# A nanobody on the surface of a Rid family detoxifying hydrolase

The surface that the nanobody covered on its target, a bacterial Rid family detoxifying hydrolase, centred on a helix rich in charged side chains. A second helix and exposed loops bordered it.

Target sequence: MKKAIEGKDIPQAVGPYSAAIRVKDMLFTSGQLPINPETNELVKGDIKLVAKQIFKNIENILMKEGFSLDDVVKVTVFSASMSYFNDFNEYYATLFKKPFPARSFFEVSKLPKDAQLEAEVIAIKS

Starting nanobody sequence: QVQLQESGGGLVQAGGSLRLSCAASGTGFIVDKAGWYRQAPGKEREFVATITRSGKTDYADSVKGRFTISRDNAKNTVYLQMNSLKPEDTAVYYCAVRTDPIITIGGLRTYWGQGTQVTVSS

A model of the two together, with the target as the first chain:
Amino acid sequence: MKKAIEGKDIPQAVGPYSAAIRVKDMLFTSGQLPINPETNELVKGDIKLVAKQIFKNIENILMKEGFSLDDVVKVTVFSASMSYFNDFNEYYATLFKKPFPARSFFEVSKLPKDAQLEAEVIAIKS
Amino acid sequence: QVQLQESGGGLVQAGGSLRLSCAASGTGFIVDKAGWYRQAPGKEREFVATITRSGKTDYADSVKGRFTISRDNAKNTVYLQMNSLKPEDTAVYYCAVRTDPIITIGGLRTYWGQGTQVTVSS
Repeated sequence: MKKAIEGKDIPQAVGPYSAAIRVKDMLFTSGQLPINPETNELVKGDIKLVAKQIFKNIENILMKEGFSLDDVVKVTVFSASMSYFNDFNEYYATLFKKPFPARSFFEVSKLPKDAQLEAEVIAIKS
Repeated sequence: QVQLQESGGGLVQAGGSLRLSCAASGTGFIVDKAGWYRQAPGKEREFVATITRSGKTDYADSVKGRFTISRDNAKNTVYLQMNSLKPEDTAVYYCAVRTDPIITIGGLRTYWGQGTQVTVSS
């Protein structure tokens, strides 16, 4: 049985999708944009601040179900430009300890709301 | 390193009240978001309440209207006022605190307390 994850500090879905789904010990997020859930505004510019907002949104989802970033096993990052890779990595390295999640990072032609980055995770509670 | 000290648990009769406290010690951070979770024997740890840096709150449906989360930023302390307690509220209550470094753009980190027992007798 799947459970949709909702909360006041989780950006509300605006279409036929859930922000996240939990099935047993597994949690799957939708792609998270760098939208501040309190202002509903997109963070743009500095890639580290953009990434920070994305992972804040991801962690808000995880915490709602008692998960943490330590439970993340897969990260998928969608970037508007490969030029963001190094700045993203500098911030990303502050989030995780070994063993690191599996990760994909790649360039896409366009992201919703002209965002610079988007990311999603899969977490498994041990 | 951030350390959390929970207090305020104990034994209380149904209908009673308790106030839990969670103090975060350490320097070089602010409390970005804090919350309370609970775990009854043989059950999974479940969400109870959270409060953000701006003071926005969220509650589990089972406690809404009975519990109030608050924070004192000067003391880096988070509180859970639990009113109209029921036997179903019996659990170990865990504080969770997400810190944000002050000086650099760094990752938010979540720390968990050791837990405090709340027992509600009928």

All structures and binding outcomes here were computer predictions, not measurements. Residues are numbered sequentially along each chain, not by an antibody scheme. Each trial altered the incumbent, the best design up to that point.

## The central helix and its flanking loops

Trial 1 changed aspartate 100 to tryptophan in CDR3, the binder's third recognition loop. The aspartate had formed a salt bridge with target Lys52. With this change, the binder was predicted to bind far less tightly, and the incumbent stayed. No reliable pose emerged, but a bulky neutral ring could not have replaced the charge pair.

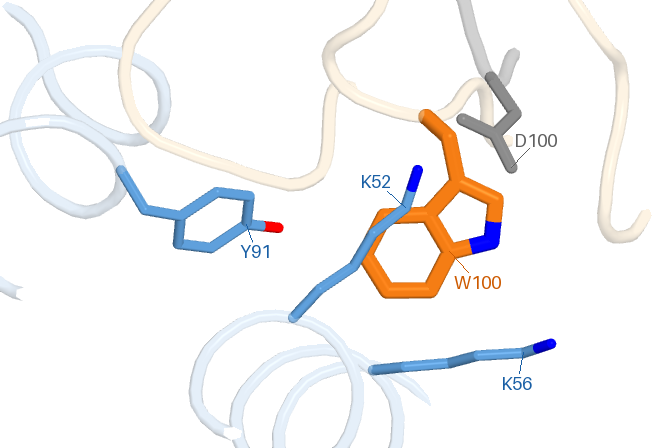
Aspartate 100 (gray) to tryptophan (orange), laid onto the earlier pose, with target Lys52, Lys56 and Tyr91 (blue). Each close-up shows one of several predicted models, with close polar atoms joined by dashes; the discussion ignores those that don't recur across predictions.

Trial 2 changed serine 54 to asparagine in CDR2 and, in CDR3, alanine 96 to valine, glycine 107 to aspartate and leucine 108 to glycine. On the target, Ser54 had hydrogen-bonded to Glu38, Ala96 had grazed Met63, the Gly107 backbone had bonded to Thr94, and Leu108 had rested on Lys52. Modelled binding fell steeply, and the set was dropped. The variant could not be placed confidently, and no single change could be blamed.

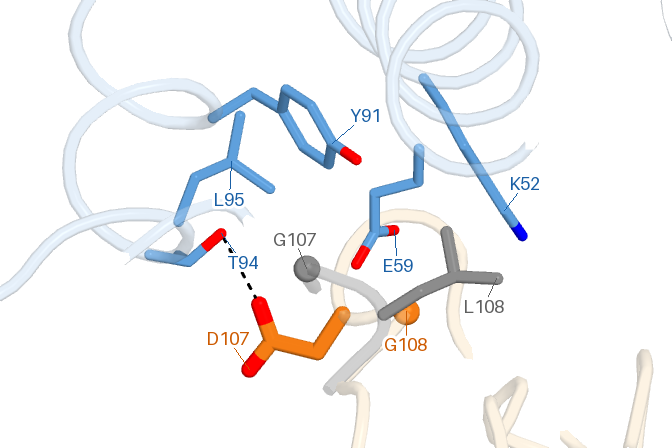
Glycine 107 to aspartate and leucine 108 to glycine, with target Lys52, Tyr91 and Thr94.

Trial 3 changed lysine 33 to tyrosine in CDR1. The lysine had paired with target Asp9, hydrogen-bonded to Asn60 and leaned on Met63. The predicted consequence for complex formation was a gain, making this the incumbent. Tyr33 lay against all three residues and hydrogen-bonded to Asp9, while binder Thr50 gained bonds to target Asp9 and Lys64. The broad ring probably filled this site well enough to outweigh the lost salt bridge.

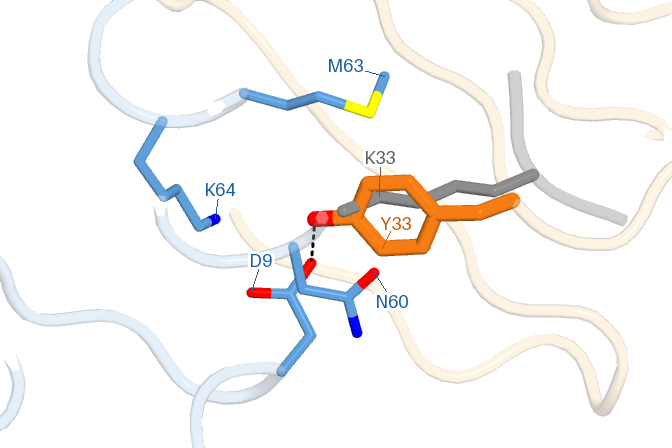
Lysine 33 to tyrosine, with target Asp9, Asn60 and Met63.

Trial 4 changed aspartate 32 to tyrosine, at a CDR1 position salt-bridged to target Lys56. The binder was expected to hold far less tightly, so Asp32 remained. Although no dependable pose was found, the result suggested that this lysine also needed an acidic partner.

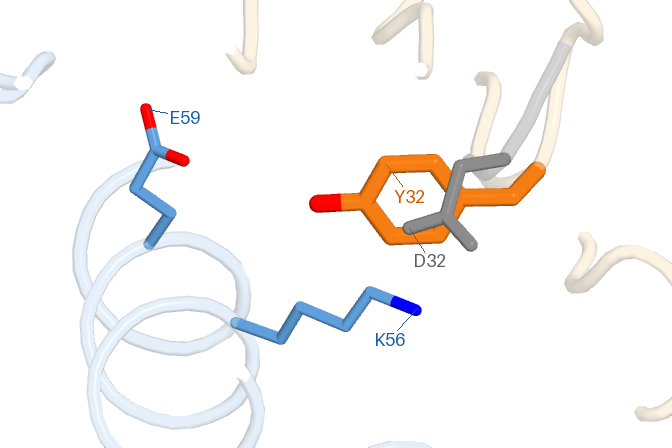
Aspartate 32 to tyrosine, with target Lys56 and Glu59.

## CDR2 and the loop around target Glu38

Trial 5 changed the binder's own lysine 56 to leucine in CDR2. The lysine had only brushed target Lys8, Pro37 and Glu38. Computed binding moved upward, and the leucine was kept. It settled against target Lys8 and Glu38, plausibly covering their hydrocarbon stems without bringing a positive charge near Lys8.

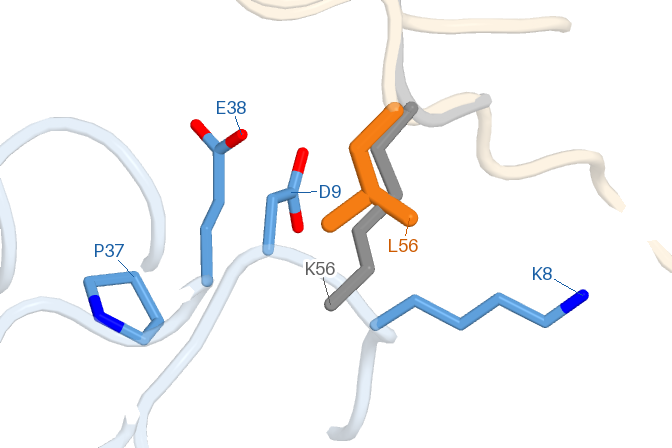
Binder lysine 56 to leucine, with target Lys8, Pro37 and Glu38.

Trial 6 changed arginine 53 to tryptophan in CDR2, where the arginine had sat near the like charge of target Lys56. The prediction showed essentially no difference, and the incumbent stood. The tryptophan found no lasting contact, so removing the apparent repulsion seemed insufficient by itself.

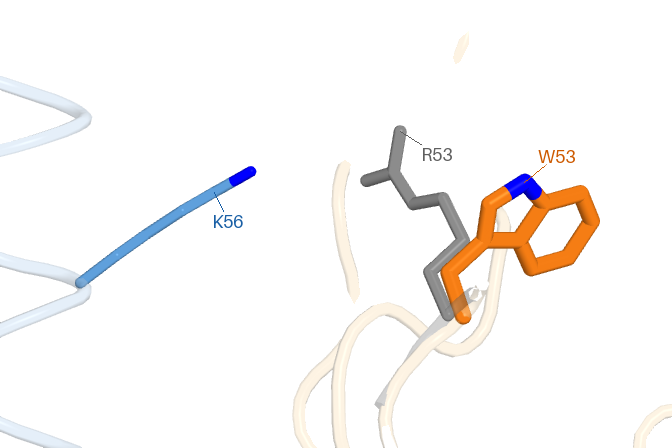
Arginine 53 to tryptophan, with target Lys56.

Trial 7 changed serine 54 to arginine and, in CDR3, glycine 106 to threonine. The serine had hydrogen-bonded to target Glu38, and the glycine had skimmed Tyr91 and Thr94. In the model the binder appeared to bind more tightly, and both changes were carried forward. Arg54 lay along Glu38 and bonded to it through the backbone, while Thr106 remained peripheral. A long cation beside an acid was a plausible cause, though it was not tested alone.

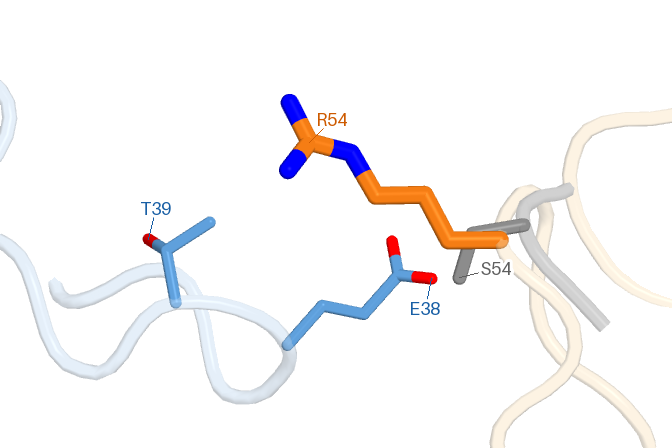
Serine 54 to arginine, with target Glu38 and Thr39.

Trial 8 changed arginine 53 to histidine, near target Lys56, and isoleucine 105 to tryptophan, where CDR3 had covered target Lys48, Leu49 and Tyr91. Predicted binding declined, and neither was retained. His53 scarcely reached target Glu38, and Trp105 kept Lys48 and Leu49 but lost Tyr91. Since position 53 had tolerated one replacement, a poor fit of the large ring at 105 seemed the likelier cause.

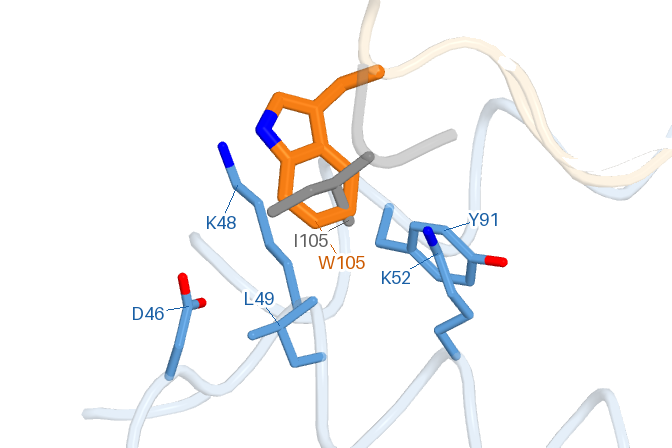
Isoleucine 105 to tryptophan, with target Lys48, Leu49 and Tyr91.

## The surface around target Asp9 and Lys64

Trial 9 changed aspartate 58 to asparagine in CDR2 and alanine 96 to phenylalanine. Asp58 had lain against target Gly7 and Lys8, near Asp9, and formed a salt bridge with Lys64; Ala96 had grazed Met63. The computed consequence was a large loss, and the incumbent stayed. Asn58 made only glancing contacts. Phe96 reached Met63, but the binder's framework residues Tyr37 and Phe47 came away from Met63 and Lys64. Either the missing charge or crowding by the ring could have been responsible.

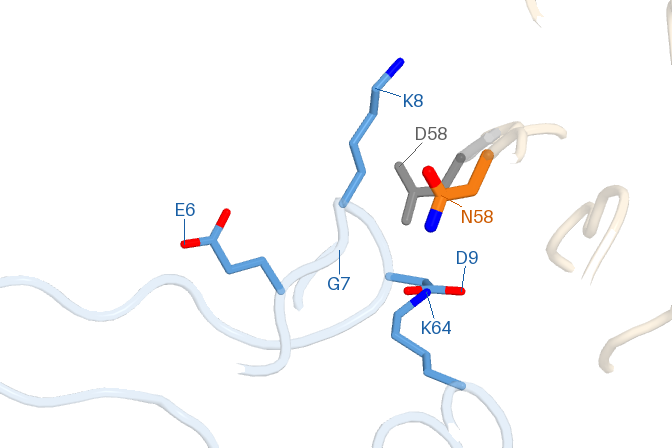
Aspartate 58 to asparagine, with target Lys8, Asp9 and Lys64.

Trial 10 changed threonine 52 to methionine and arginine 53 to glutamate in CDR2. The threonine had touched and hydrogen-bonded to target Glu38, and the arginine had remained near target Lys56. The binder was predicted to bind more tightly and became the incumbent. Met52 spread across target Asp9, Pro37 and Glu38, and binder Glu53, Gly55 and Leu56 gained backbone bonds to Glu38, although binder Arg98 lost its salt bridge to target Glu59. Together the changes probably seated the loop better.

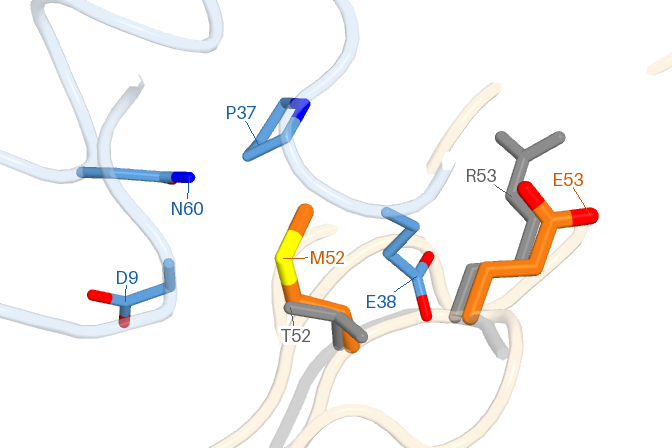
Threonine 52 to methionine and arginine 53 to glutamate, with target Asp9, Pro37 and Glu38.

Trial 11 changed leucine 56 to phenylalanine, where the binder had rested on target Lys8 and Glu38. Modelled binding moved downward, so leucine stayed. Phe56 preserved the Glu38 contacts but lost Lys8, suggesting that a rigid ring fitted between them less well than an aliphatic chain.

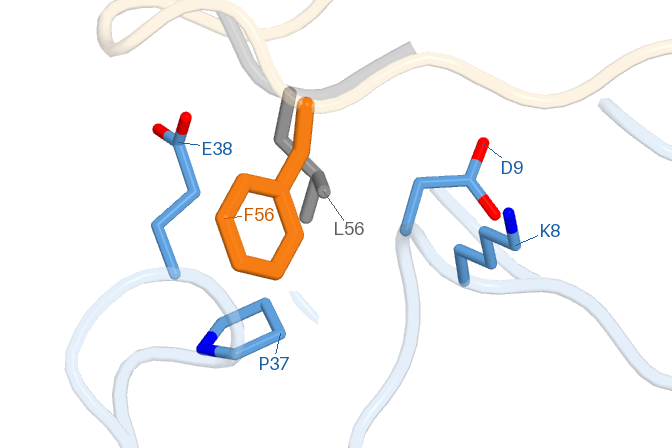
Leucine 56 to phenylalanine, with target Lys8 and Glu38.

Trial 12 changed methionine 52 to histidine and, in CDR3, arginine 98 to glutamine. Met52 had covered target Asp9, Pro37 and Glu38, while Arg98 had leaned on Glu59 and hydrogen-bonded to Asn60. The predicted effect on complex formation was a large loss, and both were discarded. His52 bonded to Asp9 and left Pro37, Gln98 bonded to Glu59, and binder Tyr33 lost its hold on target Asp9 and Met63. Disruption along the central helix may have mattered, but neither change was isolated.

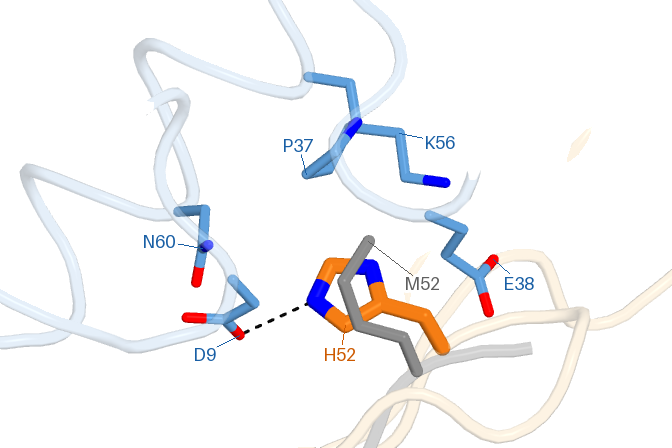
Methionine 52 to histidine, with target Asp9, Pro37 and Glu38.

Trial 13 changed leucine 56 to isoleucine, aspartate 58 to leucine, aspartate 100 to leucine and glycine 107 to asparagine. On the target, Leu56 had touched Lys8 and Glu38, Asp58 had paired with Lys64, Asp100 with Lys52 and Lys56, and Gly107 had bonded to Thr94. The binder was expected to bind far less tightly, and the incumbent stood. No trustworthy pose resulted; removal of the acids was a likely explanation.

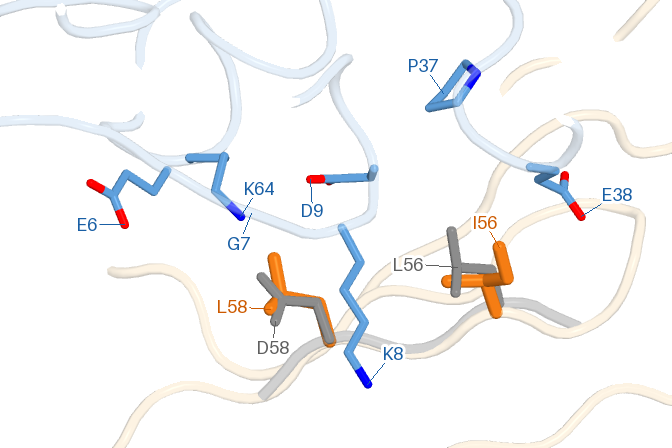
Aspartate 58 to leucine and leucine 56 to isoleucine, with target Lys8, Glu38 and Lys64.

Trial 14 changed methionine 52 to tyrosine, arginine 54 to lysine, threonine 106 to methionine and threonine 110 to valine. The first two had shared target Glu38; in CDR3, Thr106 had rested on target Thr94, and Thr110 had brushed Glu59 and Met63. Computed binding stayed about level, and nothing was adopted. Tyr52 hydrogen-bonded to target Asp9 and Asn60 as binder Tyr33 lost both. Lys54 reached target Thr39 and Val110 met Met63, but Met106 loosened from Thr94. Gains and losses apparently cancelled.

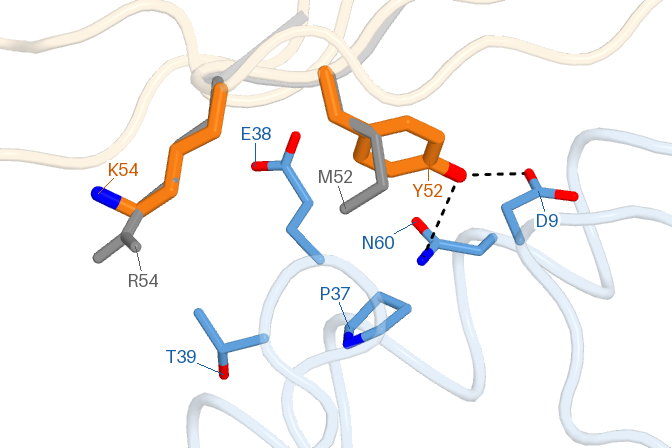
Methionine 52 to tyrosine and arginine 54 to lysine, with target Asp9, Glu38, Thr39 and Asn60.

Trial 15 changed leucine 56 to valine, against target Lys8 and Glu38, and threonine 106 to serine, against target Thr94. This made no appreciable difference to predicted complex formation, and the incumbent remained. Both smaller residues kept those contacts, suggesting that the trimmed carbons contributed little.

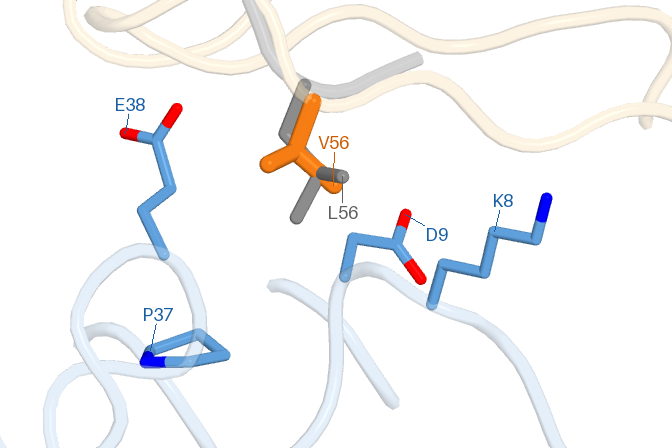
Leucine 56 to valine, with target Lys8 and Glu38.

Trial 16 changed aspartate 58 to isoleucine and isoleucine 105 to leucine. The aspartate had paired with target Lys64, and Ile105 had covered target Lys48, Leu49 and Tyr91. The modelled binder held far less tightly and was set aside. Ile58 touched target Lys8 and Asp9 but offered Lys64 no charge, while Leu105 exchanged Tyr91 for target Lys52. The framework salt bridge from Glu44 to target Lys125 also vanished. Loss of Asp58 was again the suspected cause, though it was never tested alone.

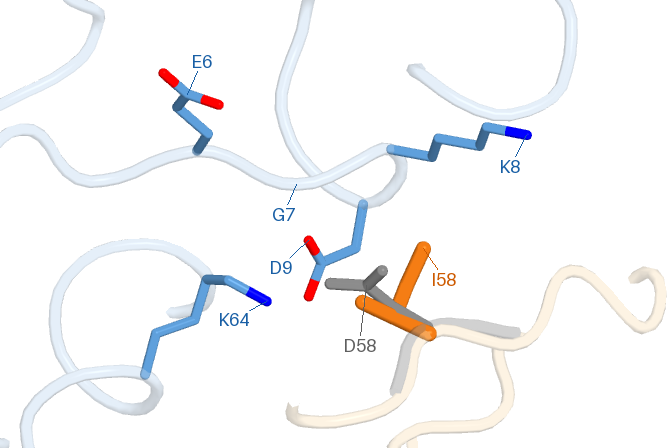
Aspartate 58 to isoleucine, with target Lys8, Asp9 and Lys64.

## CDR3 across the two helices

Trial 17 changed threonine 110 to arginine, where the binder had only skimmed target Glu59 and Met63. Per the model, binding moved neither clearly up nor down, so threonine stayed. Arg110 formed a salt bridge with Glu59 and lay on Met63, but binder Asp32 and Leu108 lost packing against target Lys56 and Lys52, respectively. Those losses perhaps offset the new charge pair.

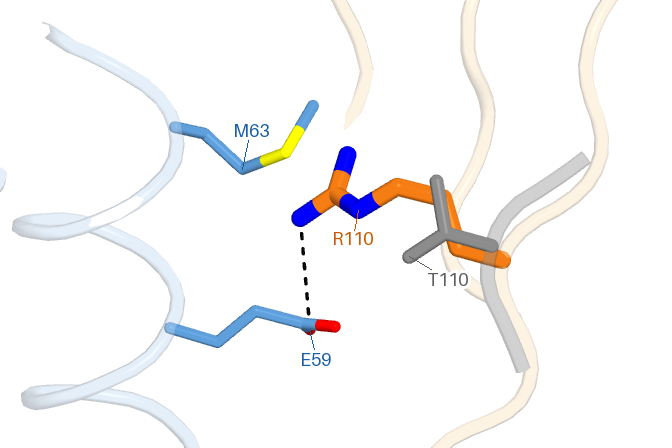
Threonine 110 to arginine, with target Glu59 and Met63.

Trial 18 changed tyrosine 33 to phenylalanine, isoleucine 105 to threonine, glycine 107 to alanine and leucine 108 to glutamate. On the target, Tyr33 had hydrogen-bonded to Asp9, Ile105 had covered Lys48, Leu49 and Tyr91, Gly107 had bonded to Thr94, and Leu108 had lain across Lys52 and Lys56. The predicted consequence was a gain, and all four were kept.

Phe33 still covered target Asp9, Asn60 and Met63 without the hydrogen bond, while Thr105 largely withdrew. Ala107 kept the backbone bond and nestled against target Tyr91, Thr94 and Leu95. Glu108 lay on target Lys56 and hydrogen-bonded to Tyr91, despite nearby Glu59. A closer fit to the second helix may have explained the gain, but the credit could not be divided.

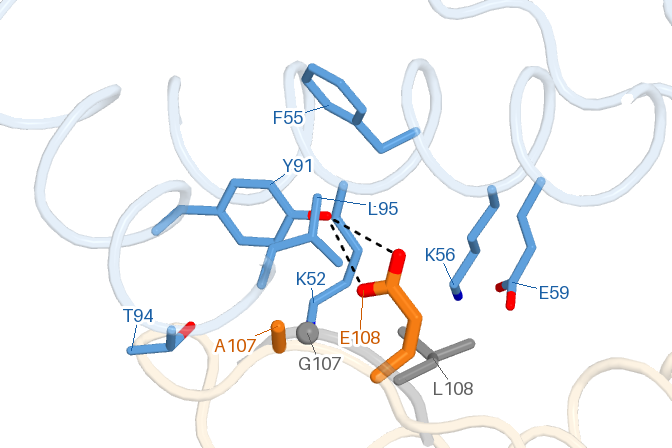
Leucine 108 to glutamate and glycine 107 to alanine, with target Lys56, Tyr91, Thr94 and Leu95.

## The whole interface

The design from trial 18 was the best overall, with a confidently modelled interface and far better predicted binding than the start. It had acquired Phe33, Met52, Glu53, Arg54, Leu56, Thr105, Thr106, Ala107 and Glu108.

Final nanobody sequence: QVQLQESGGGLVQAGGSLRLSCAASGTGFIVDFAGWYRQAPGKEREFVATIMERGLTDYADSVKGRFTISRDNAKNTVYLQMNSLKPEDTAVYYCAVRTDPIITTTAERTYWGQGTQVTVSS

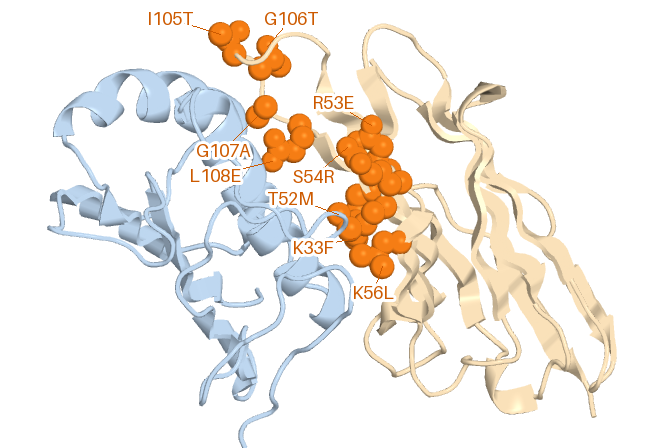
The final complex, with the target pale blue, the binder pale orange and side chains that differ from the start as orange spheres.

The predictions favored a binder that met the target's lysines with acids: Asp32 at target Lys56, Asp100 at Lys52 and Lys56 and, on the evidence of combined changes, Asp58 at Lys64. They also favored an aromatic ring at binder position 33 and a modest aliphatic chain, leucine or valine, at 56. Met52, Glu53 and Arg54 around target Glu38, and Ala107 and Glu108 against the second helix, were supported only in combinations. Binder Arg98 and framework Tyr37, Glu44 and Phe47 supplied further contacts.

The predictions argued against replacing those aspartates with neutral residues, against phenylalanine at binder position 56 and, less certainly, against a bulky ring at 105 or the loss of Arg98. They tended to favor closer packing that left the aspartate salt bridges intact.